A proline set in a helix, with its nonpolar ring facing outward, was the most distinctive residue of this site on the small ribosomal subunit protein uS10 of Helicobacter hepaticus. Nearby ran a strand of alternating acidic residues and valines. The binder was an antibody Fv, made of a heavy and a light variable domain. Every structure here, and every gain, loss or tie, was estimated by computation rather than measured.

Target sequence: MERIRLRLKAYDHRVLDRSVASIVEAVKRTGSEIRGPVPLPTKKKRYTVLRSPHINKDSREQFEIRVHHRIIDIMSATPDTVDSLMKLDLAPEVDVEVMSMSK

Starting design: VH: EVQLVESGPGLVKPSETLSLTCTVSRFAIFIYYWTWIRQPPGKGLEWIGGILHSGSAQYSSWAKSRVTISVDTSKNQFSLKLSSVTAADTAVYYCARGPLRIKRFYFRFDLWGQGTLVTVSS VL: DIQMTQSPSSLSASVGDRVTITCQSIKSIDIYYLGWYQQKPGKAPKLLIYEADELESGVPSRFSGSGSGTDFTLTISSLQPEDFATYYCAGADSSTNRWTFGQGTKVEIK

Here is the predicted structure of the unmutated complex.
Amino acid sequence: MERIRLRLKAYDHRVLDRSVASIVEAVKRTGSEIRGPVPLPTKKKRYTVLRSPHINKDSREQFEIRVHHRIIDIMSATPDTVDSLMKLDLAPEVDVEVMSMSK
Amino acid sequence: EVQLVESGPGLVKPSETLSLTCTVSRFAIFIYYWTWIRQPPGKGLEWIGGILHSGSAQYSSWAKSRVTISVDTSKNQFSLKLSSVTAADTAVYYCARGPLRIKRFYFRFDLWGQGTLVTVSS
Amino acid sequence: DIQMTQSPSSLSASVGDRVTITCQSIKSIDIYYLGWYQQKPGKAPKLLIYEADELESGVPSRFSGSGSGTDFTLTISSLQPEDFATYYCAGADSSTNRWTFGQGTKVEIK
Repeated sequence: MERIRLRLKAYDHRVLDRSVASIVEAVKRTGSEIRGPVPLPTKKKRYTVLRSPHINKDSREQFEIRVHHRIIDIMSATPDTVDSLMKLDLAPEVDVEVMSMSK
Repeated sequence: EVQLVESGPGLVKPSETLSLTCTVSRFAIFIYYWTWIRQPPGKGLEWIGGILHSGSAQYSSWAKSRVTISVDTSKNQFSLKLSSVTAADTAVYYCARGPLRIKRFYFRFDLWGQGTLVTVSS
Repeated sequence: DIQMTQSPSSLSASVGDRVTITCQSIKSIDIYYLGWYQQKPGKAPKLLIYEADELESGVPSRFSGSGSGTDFTLTISSLQPEDFATYYCAGADSSTNRWTFGQGTKVEIK
């Protein structure tokens, strides 16, 4: 038995939430207890581009990319739990990292 | 405390099979990817292959014909067998692990054993 | 397998110098697979950077990574005495999931 945390991230929160639903269903099918999903603060990345070298800094453009995060804790993961997760057909733009929480 | 320990014979004769075991302490074997990496004396690191607890394995292109990696979940161990060895197989052999990533293979080796030198000589 | 080439193969530097090591691959590498490793003589490699630019826990902030596609860089902003070692990049071809290390870059005291 192992306590693990899944960290999910994606640029599209709708895809992320569908993936969360798939993960929750798969984990419950193996009999493991779940805590979450819990949203984490959105990570924002900003880019500043000057429109012209002759324009003062008040004429700048900014671009923002948002990365949405979710946490799911699995309280009693088994080998079958991990096998089920590895077989999921998740959207390719969703990143899911497995972390050990046994400490 | 040492968490990954390579073990096996330090001397292997040419044409025989090199056999190593990595013993894993304090970690459940099913939540990581397990790998073998070697380093010939004075040379760089060379990835051999890796395995999931399910038995799903990947090998470098040179290793496919000679290497078998296996896992023994009951002993919390994984192993390497390299057949038909020559002097070119003399190296320090490391076991290492990487965190799992769903939809992706593993992507880093965050814990390494101390390594064991295997010499291929008559 | 991916062919990864590090530059330079070796360098000599003084404590306090800014050191830059590059890693080039023939094929584009997904940043999730790109990492940097430090190895001192007689020791196992140690992970420094993963996902091209993420700092591993416990690694000093003077280490940083950057790059994407086929070109990646490890930078040591102010070289310390404990940083004299050999550095390796590692990456994988996402189509085959096969890993390759660069040939290494030895950083020596000047």

Numbering is sequential along each chain and follows no antibody scheme. Binder residues are always marked heavy or light, and all others belong to the target. Each step edited the best design so far, called the template, and was compared with it.

The first step changed heavy His53 to Tyr in CDR-H2 and heavy Arg101 to Pro in CDR-H3. The histidine had rested on Pro79 and hydrogen-bonded to Asp83, while the arginine had formed salt bridges with Asp95 and Glu97, close to the like charge of Lys9. The binder bearing both edits was predicted to perform about like the template. The tyrosine kept the histidine's contacts and added a hydrogen bond to the Pro79 backbone, and the proline lay against Met86. The pose shifted, and CDR-H3 lost its backbone hydrogen bonds to Val96 and Val98 but found other contacts, so gains and losses may have cancelled.

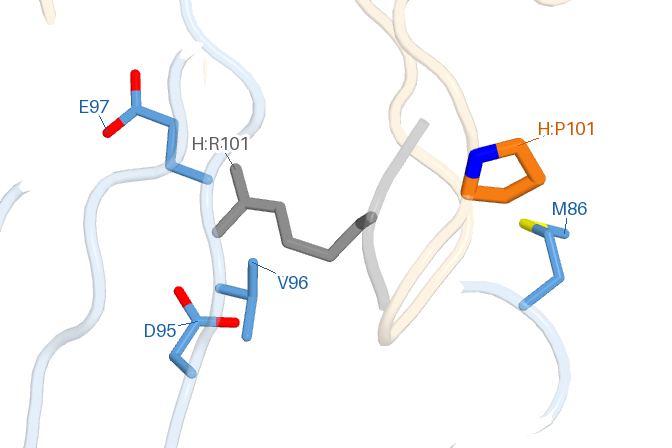
Heavy Arg101 to Pro beside Met86, Asp95, Val96 and Glu97, with the old side chain gray, the new one orange and target residues blue. Only one of the repeated predictions is pictured each time, with dashes for its possible hydrogen bonds; the text counts only contacts that most of the models share.

Next came heavy Phe30 to Ile in CDR-H1, with heavy Leu100 to Ser in CDR-H3. The phenylalanine had covered Glu2, Ala77, Thr78, Pro79 and Val82, and the leucine had met Val98 through both packing and a backbone hydrogen bond. So, this variant versus the template: the variant was expected to bind more weakly. Isoleucine reached only Pro79 and Val82, and serine kept the backbone bond without the packing. Heavy Phe27 picked up Glu2, Ile4 and Ala77, apparently too little to replace the lost nonpolar contact. Either edit could have been responsible.

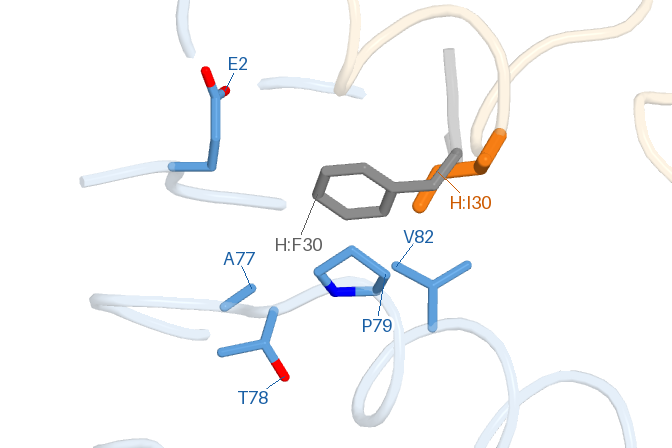
Heavy Phe30 to Ile with Glu2, Ala77, Thr78, Pro79 and Val82.

The third step paired heavy Leu52 to Glu in CDR-H2 with light Tyr32 to Val in CDR-L1. The leucine had only grazed Met86, and the tyrosine had brushed Lys9 and Asp95. The predicted call was little effect on binding, and the template stayed. Neither new residue held a lasting contact, which suggested that the old ones had contributed little from the rim of the interface.

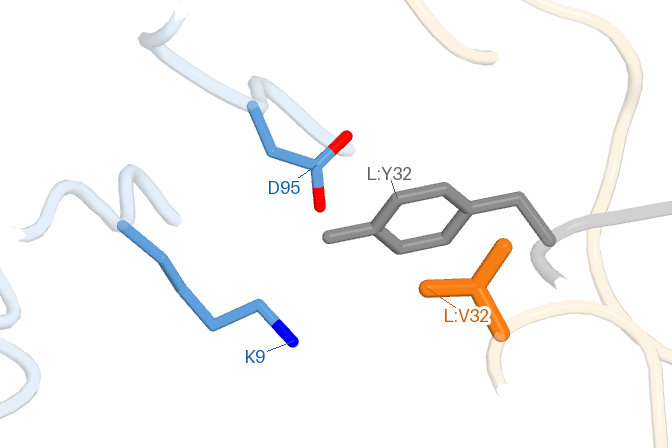
Light Tyr32 to Val near Lys9 and Asp95.

Heavy Phe30 to Ser was then combined with heavy Arg104 to Gly. The ring had spanned the patch around Pro79, and the CDR-H3 arginine had formed a salt bridge with Asp95. Introducing the pair greatly decreased predicted affinity. Serine barely reached Pro79 and Val82, glycine made no stable contact, and the pose moved, taking heavy Ile31 off Ile4. Removing a nonpolar anchor and a charge pair together probably left the binder poorly seated.

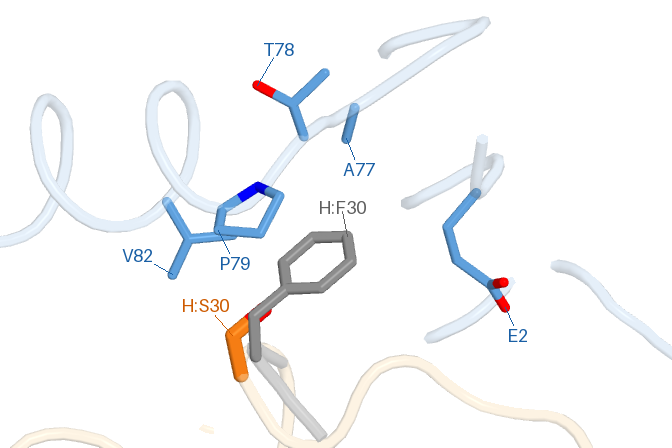
Heavy Phe30 to Ser with Glu2, Ala77, Thr78, Pro79 and Val82.

The fifth step changed only heavy Arg101 to His. The arginine had bridged Asp95 and Glu97 while lying near Lys9. The status of this edit was improved predicted affinity, and the variant became the template. Histidine hydrogen-bonded to Asp95 and packed against Glu97, and heavy Ile31 gained contact with Val98. A compact polar ring may have served the acidic pair without bringing a full positive charge close to Lys9. Salt bridges on an exposed surface often yield less than they seem to promise, because both partners must give up water.

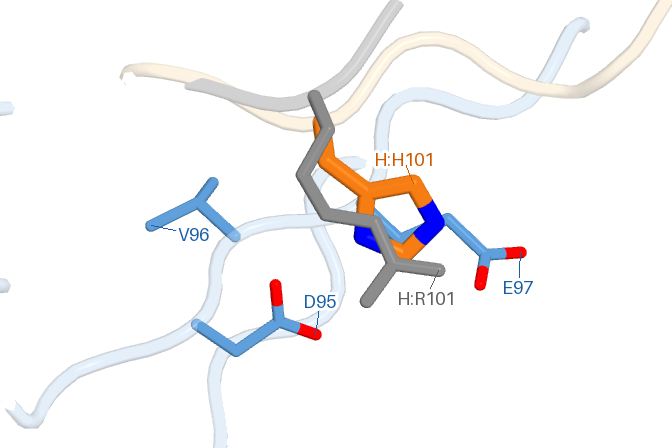
Heavy Arg101 to His beside Asp95, Val96 and Glu97.

Heavy Phe30 to Ser was next made alone, replacing the ring that lay across Glu2, Ala77, Thr78, Pro79 and Val82. Assessed in the model, the binder underperformed the template. Serine just skimmed Pro79 and Val82, and nothing else changed appreciably. The cost thus belonged to this position, probably because a small hydroxyl side chain could not cover so broad a patch.

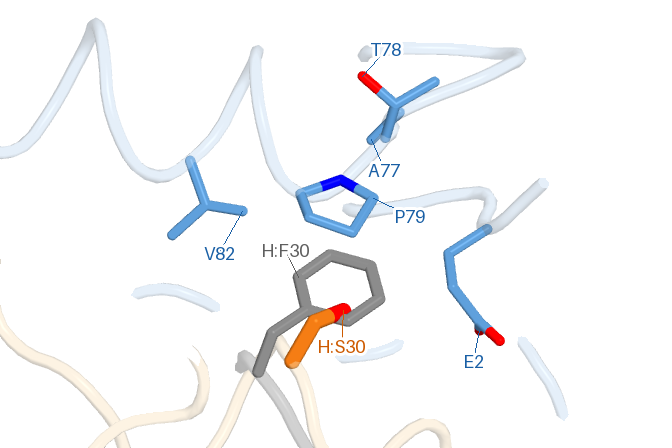
Heavy Phe30 to Ser facing Glu2, Ala77, Thr78, Pro79 and Val82.

The seventh step joined heavy Tyr32 to Ala in CDR-H1 with heavy Leu100 to Ile. The tyrosine had made only glancing contact with Ser100, and the leucine had packed on Val98 and bonded to its backbone. The binder bearing these edits was predicted to outperform the template and replaced it, carrying both forward with heavy His101. Alanine had no lasting contact, isoleucine did what leucine had done, and heavy Ile31 lost Val98, so the contacts did not explain the gain. Beta-branched isoleucine favors an extended backbone and might have steadied the pairing with the target strand, but neither edit was tested alone.

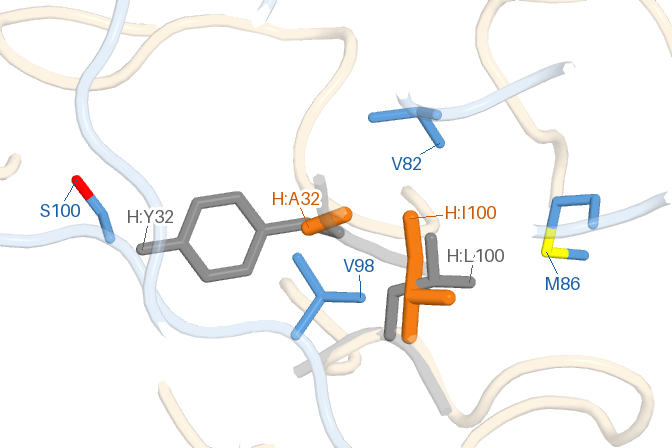
Heavy Leu100 to Ile and heavy Tyr32 to Ala, with Val82, Met86, Val98 and Ser100.

Then came heavy Ile31 to Tyr in CDR-H1 and light Asp30 to Arg in CDR-L1. The isoleucine had packed against Glu2 and Ile4, while the aspartate had no regular partner. Set against the template, the variant was expected to bind far more weakly. The arginine found no partner either. Tyrosine touched Glu2 and Val82 but not Ile4, heavy Ala28 lost Glu2, and heavy Phe30 lost Glu2 and Ala77. The larger ring seemed to have crowded its neighbors, and new salt bridges from CDR-H3 did not make up for it.

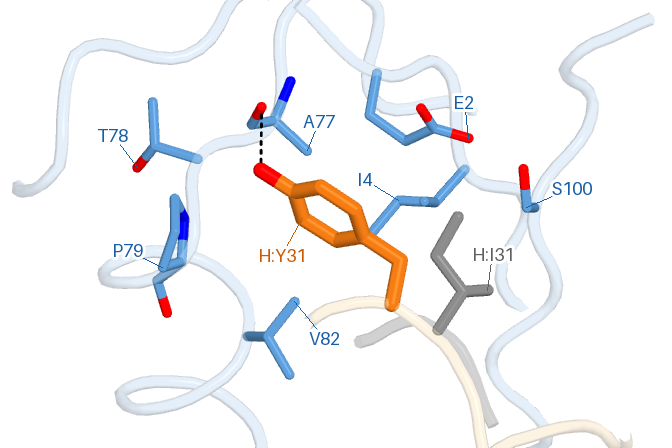
Heavy Ile31 to Tyr among Glu2, Ile4, Ala77, Thr78, Pro79, Val82 and Ser100.

The ninth step looked at heavy Lys103 to Arg in CDR-H3, where the lysine had packed on Leu88 and hydrogen-bonded to its backbone. The predicted call was essentially no change in binding, so lysine stayed. Arginine kept the packing and traded the hydrogen bond for a salt bridge with Asp89. Either long, positive side chain appeared to suit this target loop.

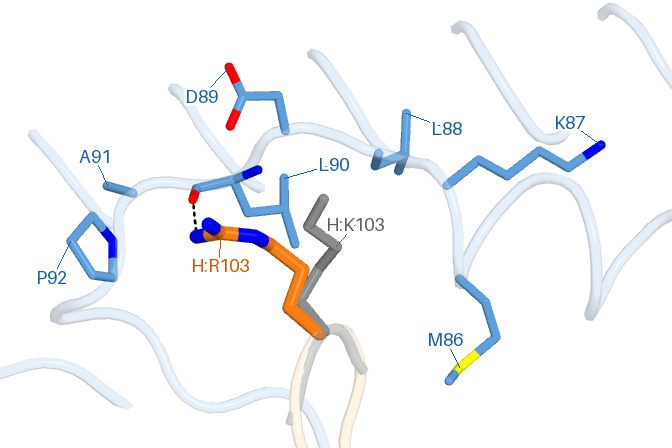
Heavy Lys103 to Arg beside the target segment from Met86 to Pro92.

Heavy Phe30 to Ser was then applied to the newer template, where the ring still covered the same patch from Glu2 to Val82. Introducing it sharply decreased predicted affinity. Serine retained only a faint touch on Val82, and heavy His53 came away from Pro79, although heavy Ile100 gained Met86. The ring may therefore have helped to seat CDR-H2 as well as making its own contacts.

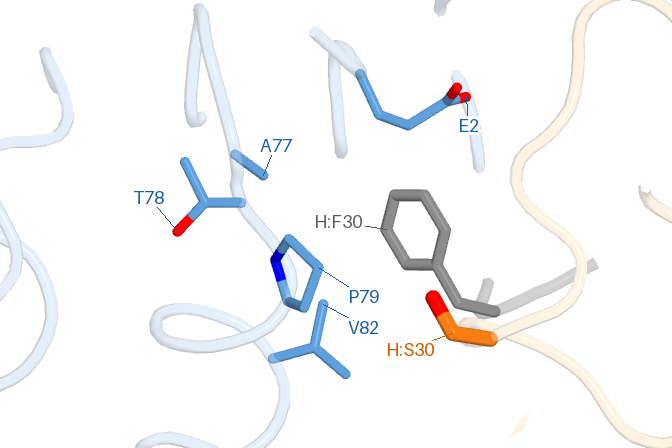
Heavy Phe30 to Ser near Glu2, Ala77, Thr78, Pro79 and Val82.

The eleventh step combined heavy Ile31 to Tyr with heavy His101 to Arg. The isoleucine had touched Glu2 and Ile4, and the histidine by now packed on and hydrogen-bonded to both Asp95 and Glu97. Predicted affinity stood far below the template's. Arginine restored its salt bridges, and tyrosine bonded to the Ala77 backbone and leaned on Thr78 and Val82. Heavy Ala28 and heavy Phe30 again lost contacts, suggesting the same crowding, though the arginine could have shared the cost.

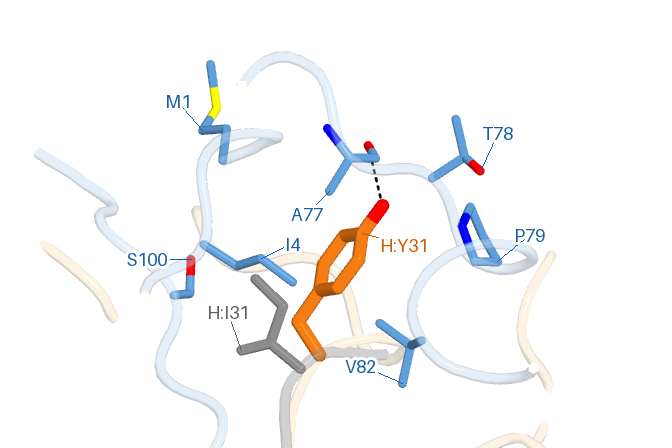
Heavy Ile31 to Tyr with Met1, Ile4, Ala77, Thr78, Pro79, Val82 and Ser100.

Heavy Ile31 to Tyr was next assessed alone, replacing the side chain that sat against Glu2 and Ile4. The binder underperformed the template by a wide predicted margin. Tyrosine kept both contacts and added Thr78 and Val82, yet heavy Ala28 lost Glu2 and heavy Phe30 lost Glu2 and Ala77. This edit alone was enough for a large loss. A residue can touch more of the target and still harm the interface if, as seemed likely here, it displaces better-placed neighbors.

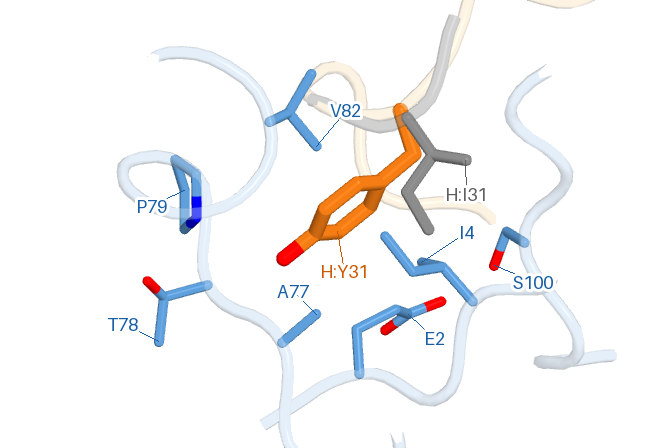
Heavy Ile31 to Tyr beside Glu2, Ile4, Ala77, Thr78, Pro79, Val82 and Ser100.

The thirteenth step changed heavy Phe30 to Asn, putting an amide where the ring had covered Pro79 and its surroundings. The binder bearing it was predicted to fall far short of the template. Asparagine held no stable contact, heavy Ala28 left Glu2, and heavy His53 lost both Pro79 and Asp83. As with serine, a small polar group was probably a poor match for this largely nonpolar surface.

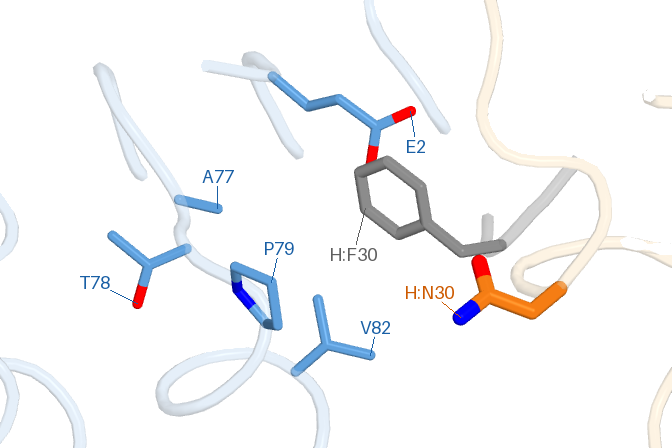
Heavy Phe30 to Asn with Glu2, Ala77, Thr78, Pro79 and Val82.

Heavy Ala28 to Asp in CDR-H1 then accompanied heavy His101 to Arg. The alanine had rested on Glu2, and the histidine had engaged Asp95 and Glu97. So, variant versus template: the variant was computed to bind much more weakly. The aspartate still touched Glu2 but set one negative charge beside another, while arginine formed salt bridges with the acidic pair. Repulsion was a plausible cause, as was undoing the earlier gain from histidine, and this step could not separate them.

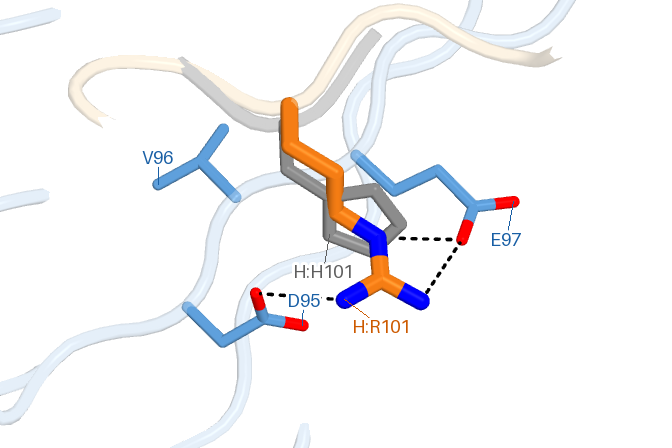
Heavy His101 to Arg beside Asp95, Val96 and Glu97.

The fifteenth step looked at heavy Ile31 to Tyr with light Ile31 to Asp in CDR-L1. The heavy isoleucine had packed on Glu2 and Ile4, whereas the light one had no consistent contact. The predicted call was reduced binding. Tyrosine again spread onto Thr78 and Val82 as heavy Ala28 and heavy Phe30 lost contacts, and the aspartate formed a salt bridge with Lys45. The loss was milder than with tyrosine alone, so that bridge may have repaid part of it.

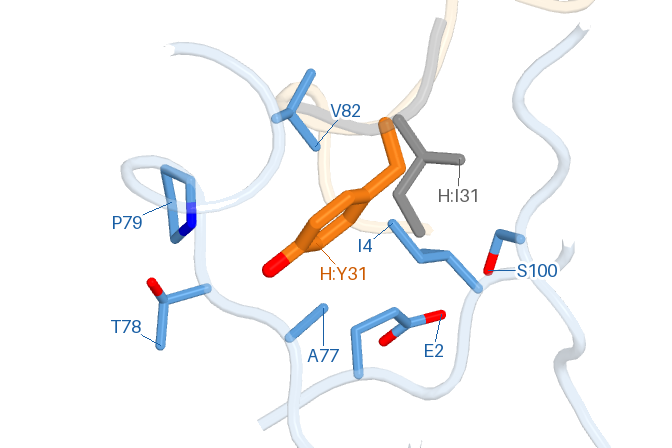
Heavy Ile31 to Tyr amid Glu2, Ile4, Ala77, Thr78, Pro79, Val82 and Ser100.

Heavy Ile31 to Tyr was also paired with light Tyr32 to Ile. The heavy isoleucine had lain on Glu2 and Ile4, and the light tyrosine had grazed Lys9 and Tyr11. Introducing both greatly decreased modelled affinity. The new light residue made no lasting contact. The new tyrosine added Thr78, Val82 and a hydrogen bond to the Ala77 backbone, while heavy Phe30 lost Glu2, Ala77 and Thr78. Competition between the adjacent rings was again the likely reason.

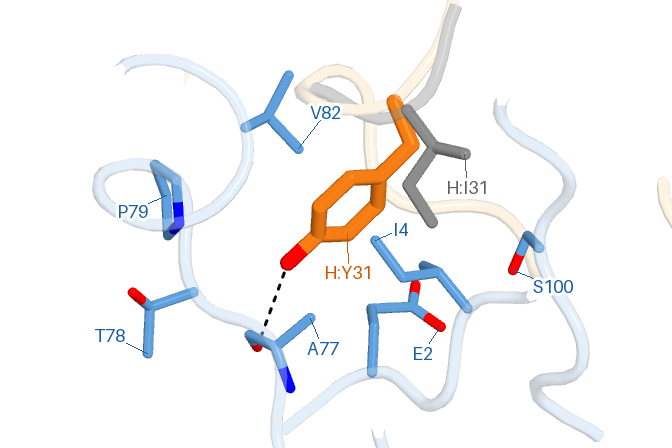
Heavy Ile31 to Tyr next to Glu2, Ile4, Ala77, Thr78, Pro79, Val82 and Ser100.

The seventeenth step changed heavy Ile31 to Asn, replacing the branched side chain that met Glu2 and Ile4. The status of this edit was diminished predicted affinity. Asparagine hydrogen-bonded to Glu2 but gave up the packing, and an exposed hydrogen bond was probably worth less than the nonpolar fit. Together with the tyrosine variants, this suggested that the position needed both modest size and hydrophobic character.

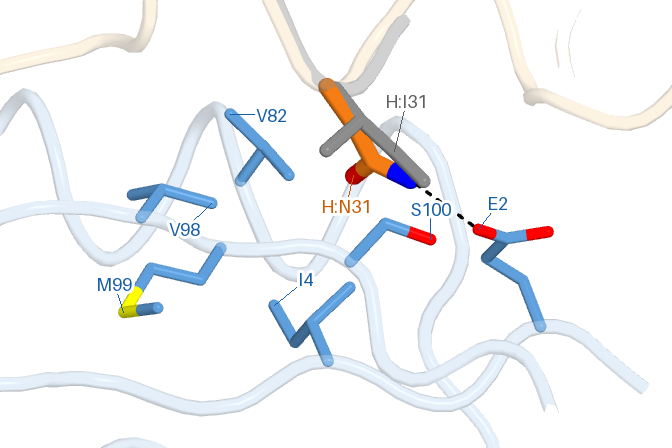
Heavy Ile31 to Asn with Glu2, Ile4, Val82, Val98, Met99 and Ser100.

The best design overall was the template from the seventh step, carrying heavy Tyr32 to Ala, heavy Leu100 to Ile and heavy Arg101 to His. It was predicted to bind better than the starting design, with a confidently modelled interface.

Final design: VH: EVQLVESGPGLVKPSETLSLTCTVSRFAIFIAYWTWIRQPPGKGLEWIGGILHSGSAQYSSWAKSRVTISVDTSKNQFSLKLSSVTAADTAVYYCARGPIHIKRFYFRFDLWGQGTLVTVSS VL: DIQMTQSPSSLSASVGDRVTITCQSIKSIDIYYLGWYQQKPGKAPKLLIYEADELESGVPSRFSGSGSGTDFTLTISSLQPEDFATYYCAGADSSTNRWTFGQGTKVEIK

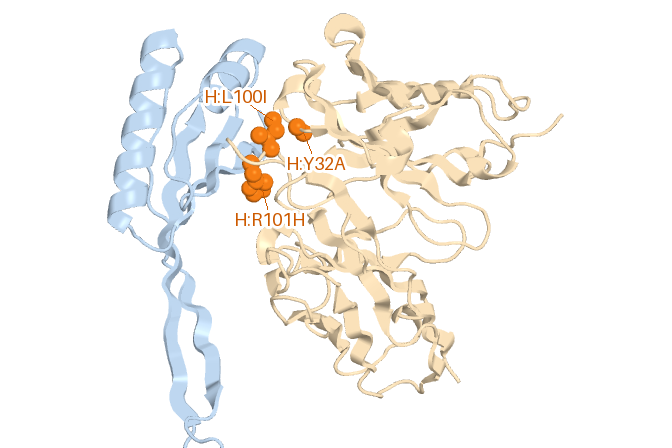
The whole final complex, with the target pale blue, the binder pale orange and the side chains that differ from the start as orange spheres.

On this target, the predictions favored two main areas of contact. At the patch formed by Glu2, Ile4, Ala77, Thr78, Pro79 and Val82, they favored a broad aromatic ring at heavy position 30 beside a compact hydrophobic residue at heavy position 31, with heavy His53 reaching Pro79 and Asp83. Along the strand from Asp95 to Val98, they favored histidine over arginine at heavy position 101. The best design flanked it with isoleucines at heavy positions 100 and 102, which bonded to the strand's backbone and between them packed on Val96, Val98, Leu85 and Met86.

Around these areas, heavy position 103 accepted lysine or arginine. Heavy Arg108 paired with Glu97, and light Glu51, light Asp53 and light Glu54 met Lys9, Lys43 and Lys45, although these bridges were never tested by editing. The predictions argued against small polar residues at heavy position 30, against tyrosine or asparagine at heavy position 31 and, less certainly, against a negative charge beside Glu2. Added salt bridges never made up for disturbing the packing of CDR-H1.